The starting design was a 65-residue helical minibinder that laid its first two helices across the strands and adjoining loops of its target, a diguanylate cyclase from Paenibacillus (possibly one domain of the enzyme).

Target sequence: MNEQPNKRRFFRLKLQRPLGAELRMVGVHDSHTVTRTMKTALLDLSAGGARFIATGPLPDEKHLLVELRFTALGRDYKPLGVIVRTVDTGGHPQYCAQFSLDEQDTATLASVINQLSIKLRRSPVLSSCSFVPEEELEGLGPF

Starting binder sequence: MEEPMTPEERRRREETLRTIARVFRVLKRLLGKRNRKQREVLEDFIKEQFKLFPPSEIEEAMEGA

The two are predicted to dock like this:
């Protein structure tokens, strides 16, 4: 029996230049404040989630809650998400996050992603977005 | 509970309270949905905050959502 009769499919923007994002871990035990952040690079992005390269391994906890902060078209976004998948590439670890957003925040993110897709047809980089600088691309390894 | 807080600890505490509000707002929309695993993560986060903050602060944050 198919258990997803109304699977939500958001447009998934694949990023020729990775989009830099700051990951903040949320809900770590024994902490009443957010204690850790790390740099990441988004490889694809949708209103429902993202796949990204992390600069180090995330804690080996089931269903880690994170916040991904990035800049798109001059505005900052920080969707909450749950880490749902690890992708082993032999290099820097990659993860998939499923976003946990209310309806309004989902619509806002979908809108900016659509605008990005249009603008990126002319150039893989925009100064109004937090794209990873060219000189930092080699540090990400193959992707 | 009565330990002095540094300015940085106070700022992080305030950020955590705002995150609690965001999580609760999402949870209200996930009730009765097939996102059980995601709901469990968010519920566990809230549950852990009750161990770290006075209940009245958490309840106030959730009411502001």
């Amino acid at each position: 029996m198919n258990e997803q009769p109304n699977k939500r499919r958001f447009f998934r923007l694949k990023l020729q230049r990775p989009l830099g994002a700051e990951l903040r871990m949320v809900g770590v035990h024994d902490s009443h404040t957010v204690t850790r952040t790390m740099k990441t690079a988004l490889l694809d992005l949708s209103a429902g989630g993202a796949r990204f390269i992390a600069t180090g391994p995330l804690p080996d906890e089931k269903h880690l809650l994170v916040e991904l902060r990035f800049t798109a078209l001059g505005r900052d976004y920080k969707p909450l998400g749950v880490i749902v998948r690890t992708v082993d590439t032999g290099g820097h670890p990659q993860y998939c996050a499923q976003f946990s957003l209310d309806e309004q925040d989902t619509a806002t993110l979908a809108s900016v992603i659509n605008q990005l897709s249009i603008k990126l047809r002319r150039s893989p980089v925009l100064s109004s977005c937090s794209f990873v600088p060219e000189e930092e691309l080699e540090g990400l390894g193959p992707f | 509970m009565e330990e002095p807080m540094t300015p940085e600890e106070r700022r992080r505490r305030e950020e955590t309270l705002r995150t609690i509000a965001r999580v609760f707002r999402v949870l209200k929309r996930l009730l009765g949905k097939r996102n059980r695993k995601q709901r469990e993560v968010l519920e566990d986060f809230i549950k852990e905050q009750f161990k770290l903050f006075p209940p009245s602060e958490i309840e106030e944050a959730m009411e502001g959502a």

All structures and binding effects here were computed, not measured, and may be mistaken.

The binder's first helix made many of the polar contacts: Glu15 and Thr19 met the target's Arg24, and Arg22 formed a salt bridge with the target's Glu67. Further along, binder Val26 rested against target Ser100 and Leu101. On the second helix, Val41, Leu42 and Phe45 covered a nonpolar patch formed by the target's Val26, Leu65 and Val82, while binder Gln38 hydrogen-bonded to the target from Gln98 to Ser100. Each round altered the best design so far, called the parent sequence, and was judged against it.

The first round combined F45Y and F53Q. Binder Phe45 lay against target Val26, Gly27 and Leu65, whereas Phe53, in a loop, had no regular partner. The variant was predicted to lose a great deal of affinity and was discarded. It could not be placed reliably on the target. Both replacements added polarity where a phenyl ring had been, which may have disturbed the interface or the binder's own fold.

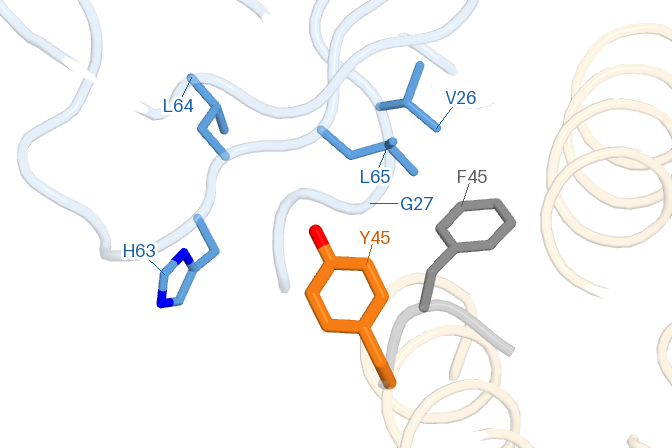
F45Y overlaid on the parent's pose near target Val26, Gly27 and Leu65, with the old side chain gray, the new one orange and target residues blue. The close-ups each come from a single predicted structure, whose polar contacts are dashed; some don't hold up in repeat predictions, and the text doesn't count them.

Next came K37R, at a second-helix lysine that leaned on target His63. Modelled binding held steady, and the lysine stayed. The arginine only grazed target Val84, so exchanging one long, positive side chain for another seemed to offer little.

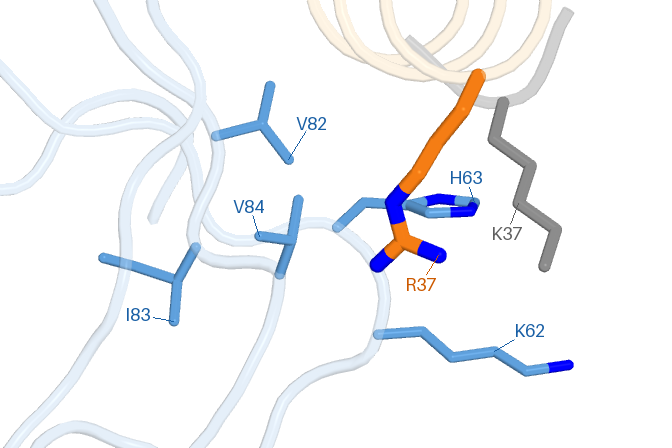
K37R beside target Lys62, His63 and Val84.

K37L put a nonpolar side chain in place of the same lysine, next to target His63. With this replacement, predicted binding appeared enhanced, and the variant became the parent sequence. Leu37 kept the histidine contact, while binder Gln38 traded its hydrogen bonds to the target backbone for one to the side chain of target Gln98. Leucine plausibly covered the histidine ring without the cost of partly burying a charge.

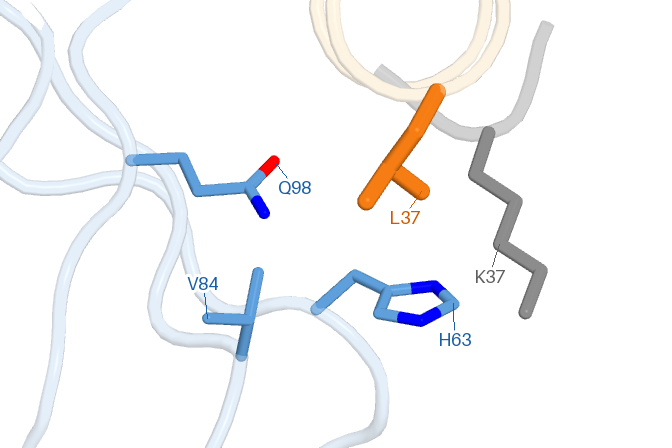
K37L among target His63, Val84 and Gln98.

The following round made E48Y, further along the second helix, where the glutamate now touched target Val28. The variant was expected to keep the parent's affinity and was not adopted. Tyr48 lay against target His29 and hydrogen-bonded to its backbone. At the rim of an interface, such a bond may merely replace one to water.

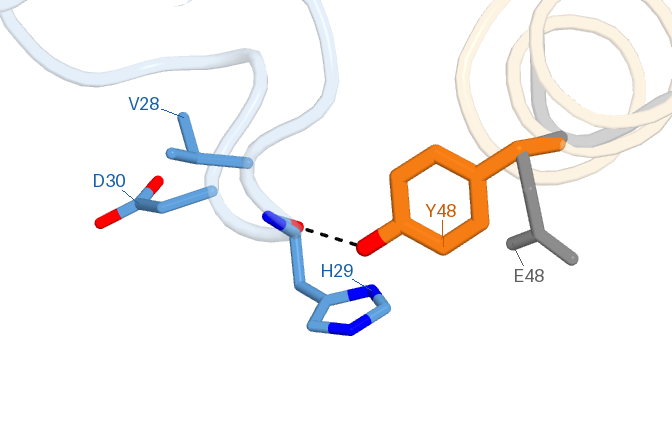
E48Y alongside target Val28, His29 and Asp30.

L37I then changed the branching of the side chain resting on target His63. Binding stayed about level in the model, so leucine remained. Isoleucine met the same histidine, suggesting that nonpolar character mattered more here than exact shape.

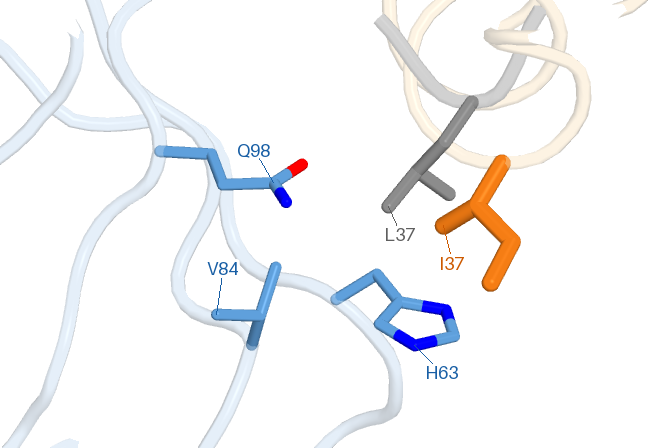
L37I near target His63, Val84 and Gln98.

R12A shortened a first-helix arginine that had touched target Thr33 at the start but had no lasting contact in the current parent. With alanine present, computed binding appeared stronger, and R12A was carried forward. Ala12 nestled against target Thr33 and Val34, and binder Thr16 and Leu52 both gained contact with target His32. The smaller side chain probably let this target loop settle closer to the helix.

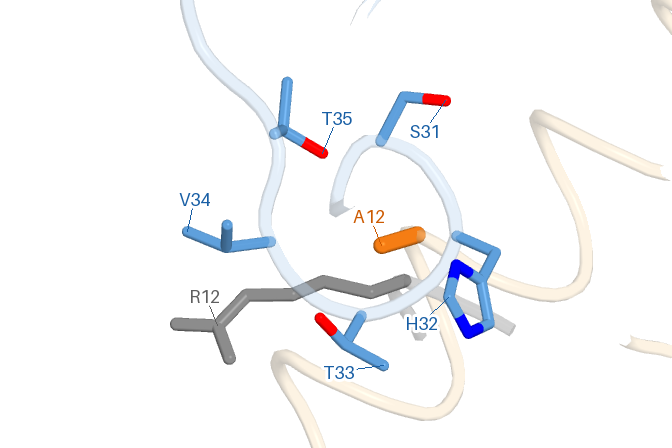
R12A facing the target loop from Ser31 to Thr35.

E9V and V23F came together, both in the first helix. Glu9 rested on target Thr33, and Val23 only brushed target Leu80. The variant was predicted to lose much of its affinity and was dropped. No dependable bound arrangement emerged. The large ring may have crowded its surroundings, although losing the glutamate could also have contributed.

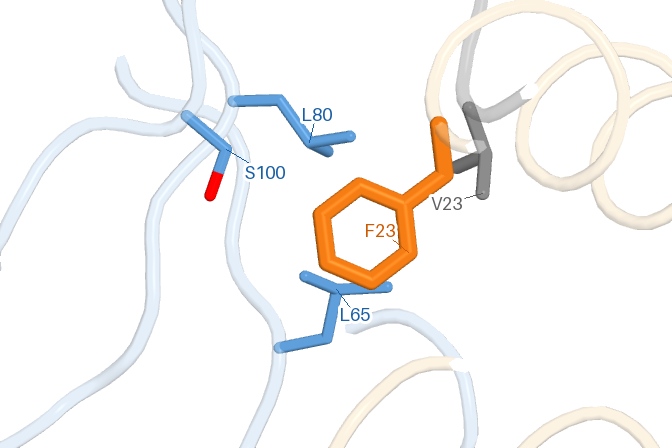
V23F near target Leu65, Leu80 and Ser100.

Another round paired E8Y with F53Q. Glu8, early in the first helix, skimmed target Thr33 and Val34, and Phe53 by now lay against target His32. Modelled binding fell sharply, leaving the parent sequence in place. The binder shifted: Tyr8 scarcely reached target Thr35, Gln53 had no steady partner, and Ala12 and Thr16 lost their packing against the target loop. F53Q had now featured in two large losses, which cast suspicion on it without isolating it.

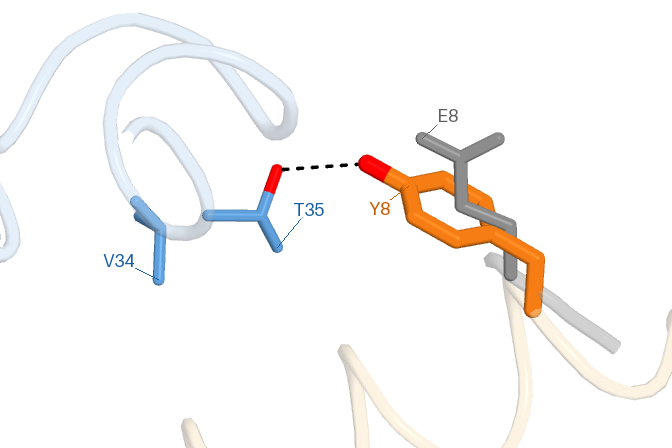
E8Y beside target Val34 and Thr35.

V26L and Q38H altered one position in each interface helix. In the parent, binder Val26 touched target Leu101, and Gln38 touched target Ser100. In the presence of both replacements, predicted binding appeared enhanced, and both were kept. Leu26 spanned target Ser100 and Leu101, while His38 lay against target Val82, Gln98 and Ser100, hydrogen-bonding to the latter two. Either leucine's longer reach or histidine's polar contacts could have helped; this round could not separate them.

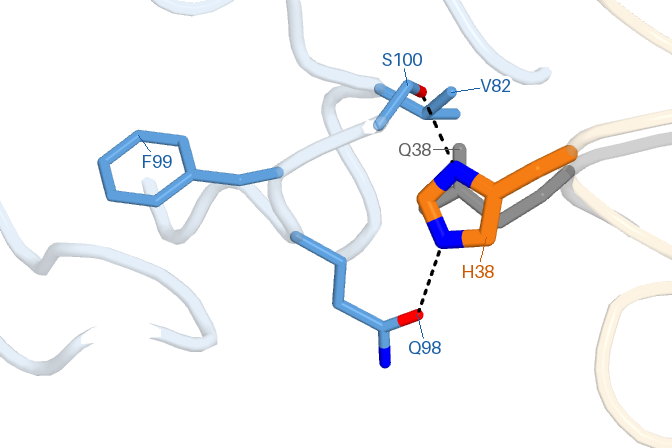
Q38H among target Val82, Gln98, Phe99 and Ser100.

A12N and V41L enlarged two small side chains. Ala12 sat against target Thr33 and Val34, and Val41 against target His63, Leu65 and Val82. The variant was expected to lose considerable affinity and was set aside. Asn12 hydrogen-bonded to target Arg24 and Thr35 but gave up alanine's contacts, and binder Thr16 lost its bond to the backbone of target Ser31. Leu41 no longer touched target Leu65. The new hydrogen bonds apparently could not make up for a poorer fit at one or both sites.

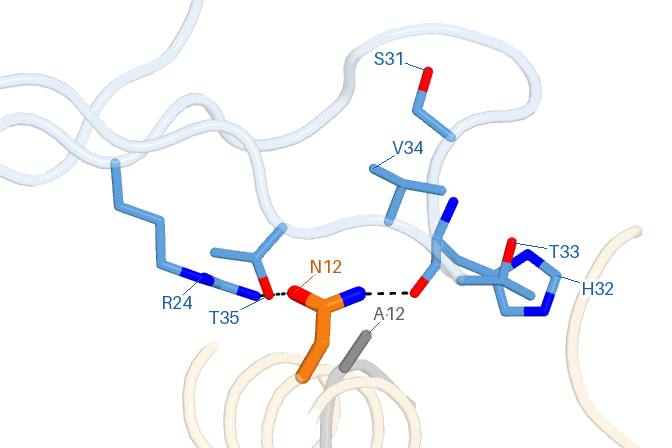
A12N with target Arg24 and the loop from Ser31 to Thr35.

E9R and E15Y removed two negative charges from the first helix. Glu9 lightly touched target His32 and Thr33, while Glu15 lay on target Arg24 and hydrogen-bonded to target Thr35. Binding held steady according to the model, and neither replacement was retained. Arg9 found no consistent partner. Tyr15 reached target Arg24, Val26 and Glu67, bonding to the last, but binder Thr19 lost its bond to that arginine. Gains and losses may have cancelled.

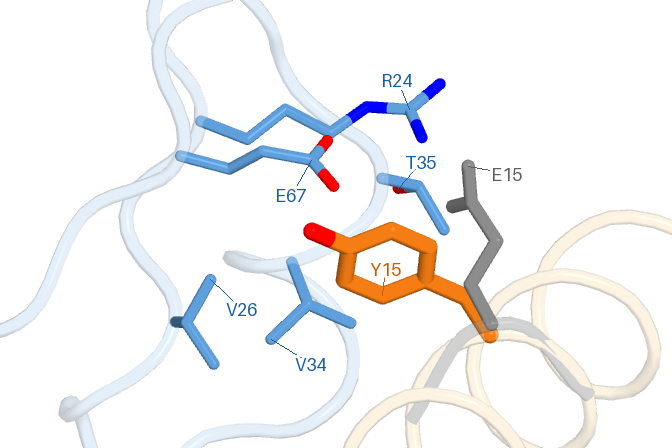
E15Y near target Arg24, Val26 and Glu67.

L26F placed an aromatic ring where the binder's leucine met target Ser100 and Leu101. With it, computed binding appeared greatly diminished, so leucine stayed. Phe26 touched the same two residues, but further back along the helix, Ala12 and Thr16 lost contacts with the target loop around His32. The bulkier ring may have levered the helix away from that loop.

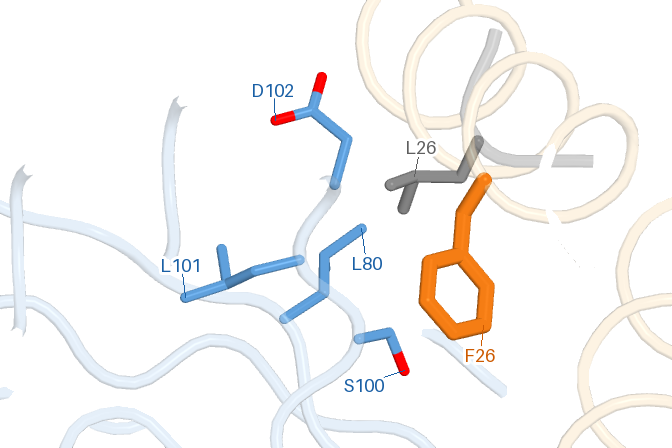
L26F beside target Leu80, Ser100 and Leu101.

V41Y enlarged the second-helix valine seated among target His63, Leu65 and Val82. The variant was predicted to lose affinity and was not kept. Tyr41 touched target Leu64 instead of Leu65, and binder Leu37 lost contact with target His63. As with leucine earlier, a larger side chain missed target Leu65, suggesting a space better suited to valine.

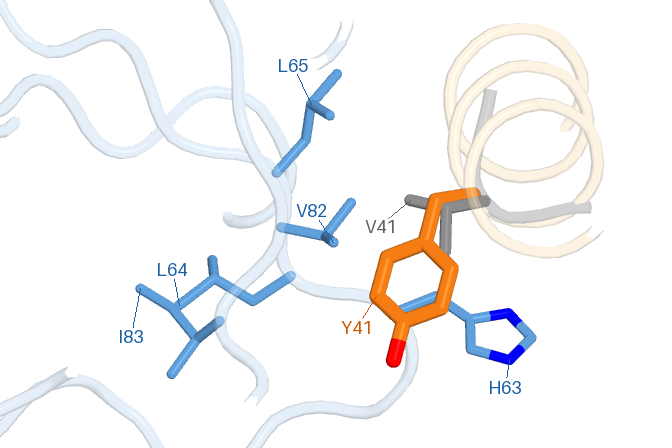
V41Y among target His63, Leu64, Leu65 and Val82.

A12G and L42P followed, replacing the alanine against target Thr33 and Val34 and the leucine against target Leu65. Modelled binding dropped steeply, and the parent sequence stood. There was no trustworthy pose to inspect. Glycine makes a helix more flexible and proline interrupts its backbone hydrogen bonding, so either could have undermined the scaffold.

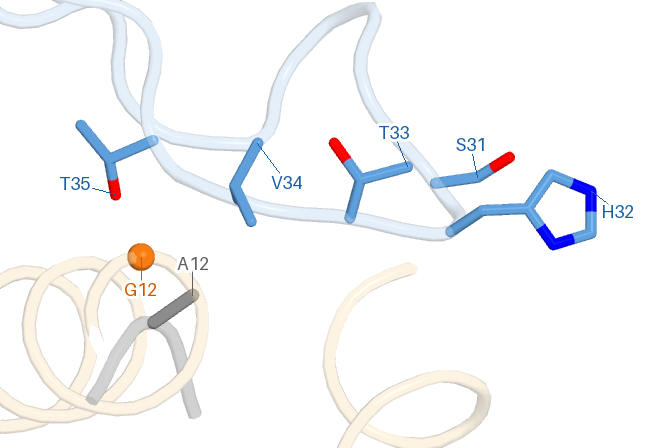
A12G near target His32, Thr33 and Val34.

L26K introduced a charge at the leucine covering target Ser100 and Leu101. In its presence, predicted binding appeared far weaker, and it was rejected. The binder's position on the target became uncertain. Although target Asp102 lay nearby, burying lysine's charged tip may have cost more than any attraction returned.

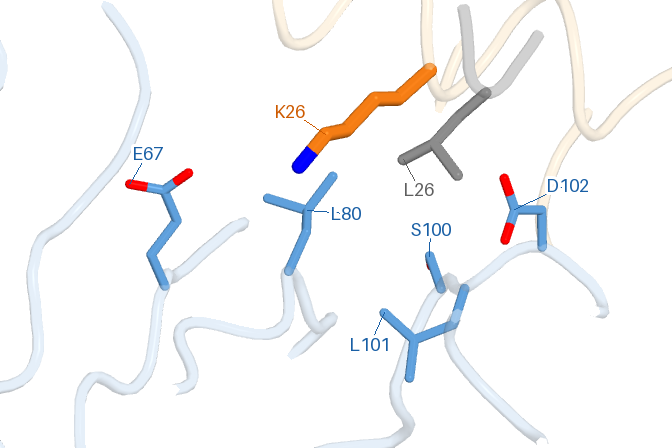
L26K with target Ser100, Leu101 and Asp102.

H38Q restored the original glutamine in place of the histidine that contacted target Val82, Gln98 and Ser100. The variant was expected to retain the parent's affinity, and histidine remained. Gln38 hydrogen-bonded to target Ser100 and the backbone of target Gln98, so either polar residue seemed adequate. This reversal also pointed to V26L as the likely source of the earlier paired gain.

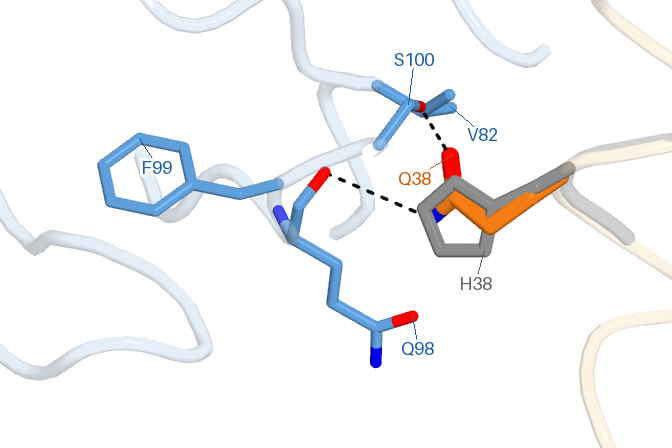
H38Q beside target Val82, Gln98 and Ser100.

F53M exchanged the loop phenylalanine lying on target His32 for a flexible, nonpolar side chain. Computed binding was essentially unchanged, so phenylalanine stayed. Met53 preserved that contact, and the backbone of binder Leu52 gained a hydrogen bond to the same histidine. An aromatic ring therefore seemed dispensable here if nonpolar bulk remained.

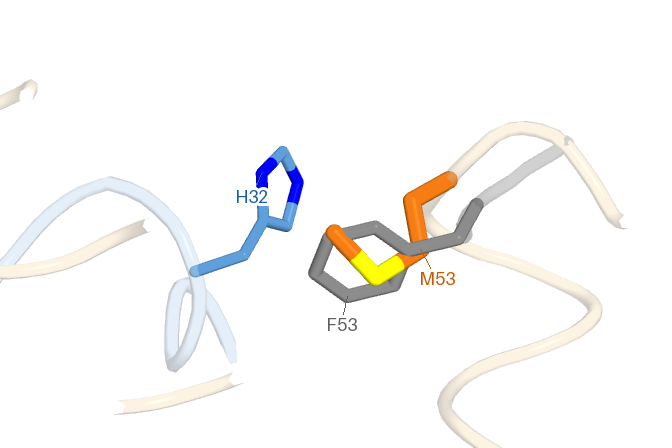
F53M next to target His32.

E15L was combined with M62R. Glu15 contacted target Arg24 and Thr35, whereas Met62, in the third helix, had no steady target contact. With both present, predicted binding appeared enhanced, and the variant became the parent sequence. Leu15 lay along target Arg24, binder Thr19 gained contact with target Leu80, and Arg62 found no partner. Leucine may have suited the nonpolar stem of the target's arginine, but an indirect contribution from M62R could not be excluded.

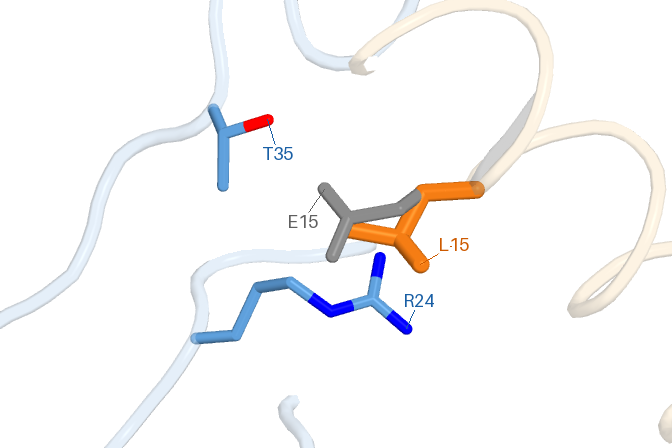
E15L beside target Arg24 and Thr35.

That variant was the best overall. It carried R12A, E15L, V26L, K37L, Q38H and M62R, and was predicted to bind far better than the starting design, with a confidently modelled interface.

Final binder sequence: MEEPMTPEERRARELTLRTIARVFRLLKRLLGKRNRLHREVLEDFIKEQFKLFPPSEIEEAREGA

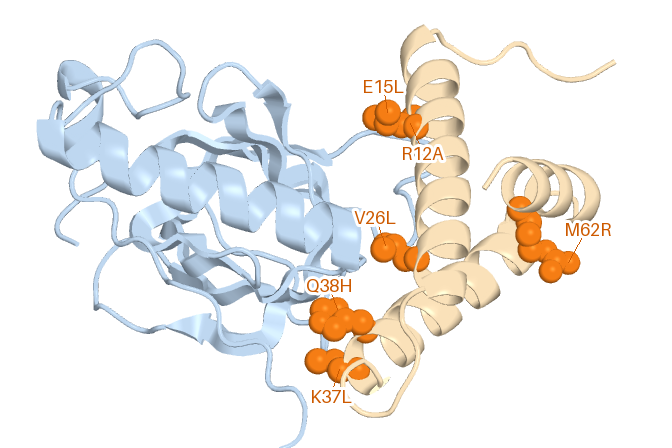
The whole final complex, with the target pale blue, the binder pale orange and side chains that differ from the start as orange spheres.

Taken together, the predictions favored two intact helices presenting closely fitted, mostly nonpolar side chains. On the first, they favored a small alanine at position 12 against target Thr33 and Val34, and leucine at 26 against target Ser100 and Leu101. Leucine at 15, on target Arg24, was supported only as part of a pair. Binder Thr16, Thr19, Arg22 and Arg29 supplied polar links to target Ser31, Arg24, Glu67 and Asp102, respectively, though none was varied.

On the second helix, the predictions favored leucine or isoleucine at 37 against target His63, histidine or glutamine at 38 to bond with target Ser100, and a compact valine at 41. Binder Leu42 and Phe45 completed the cover over target Leu65, and phenylalanine or methionine at loop position 53 met target His32. The clearest things to avoid in the binder were phenylalanine or lysine at 26 and tyrosine at 41. Paired replacements also argued, less directly, against helix-breaking residues, extra bulk at 12 or 23, and added polarity at 45 or 53.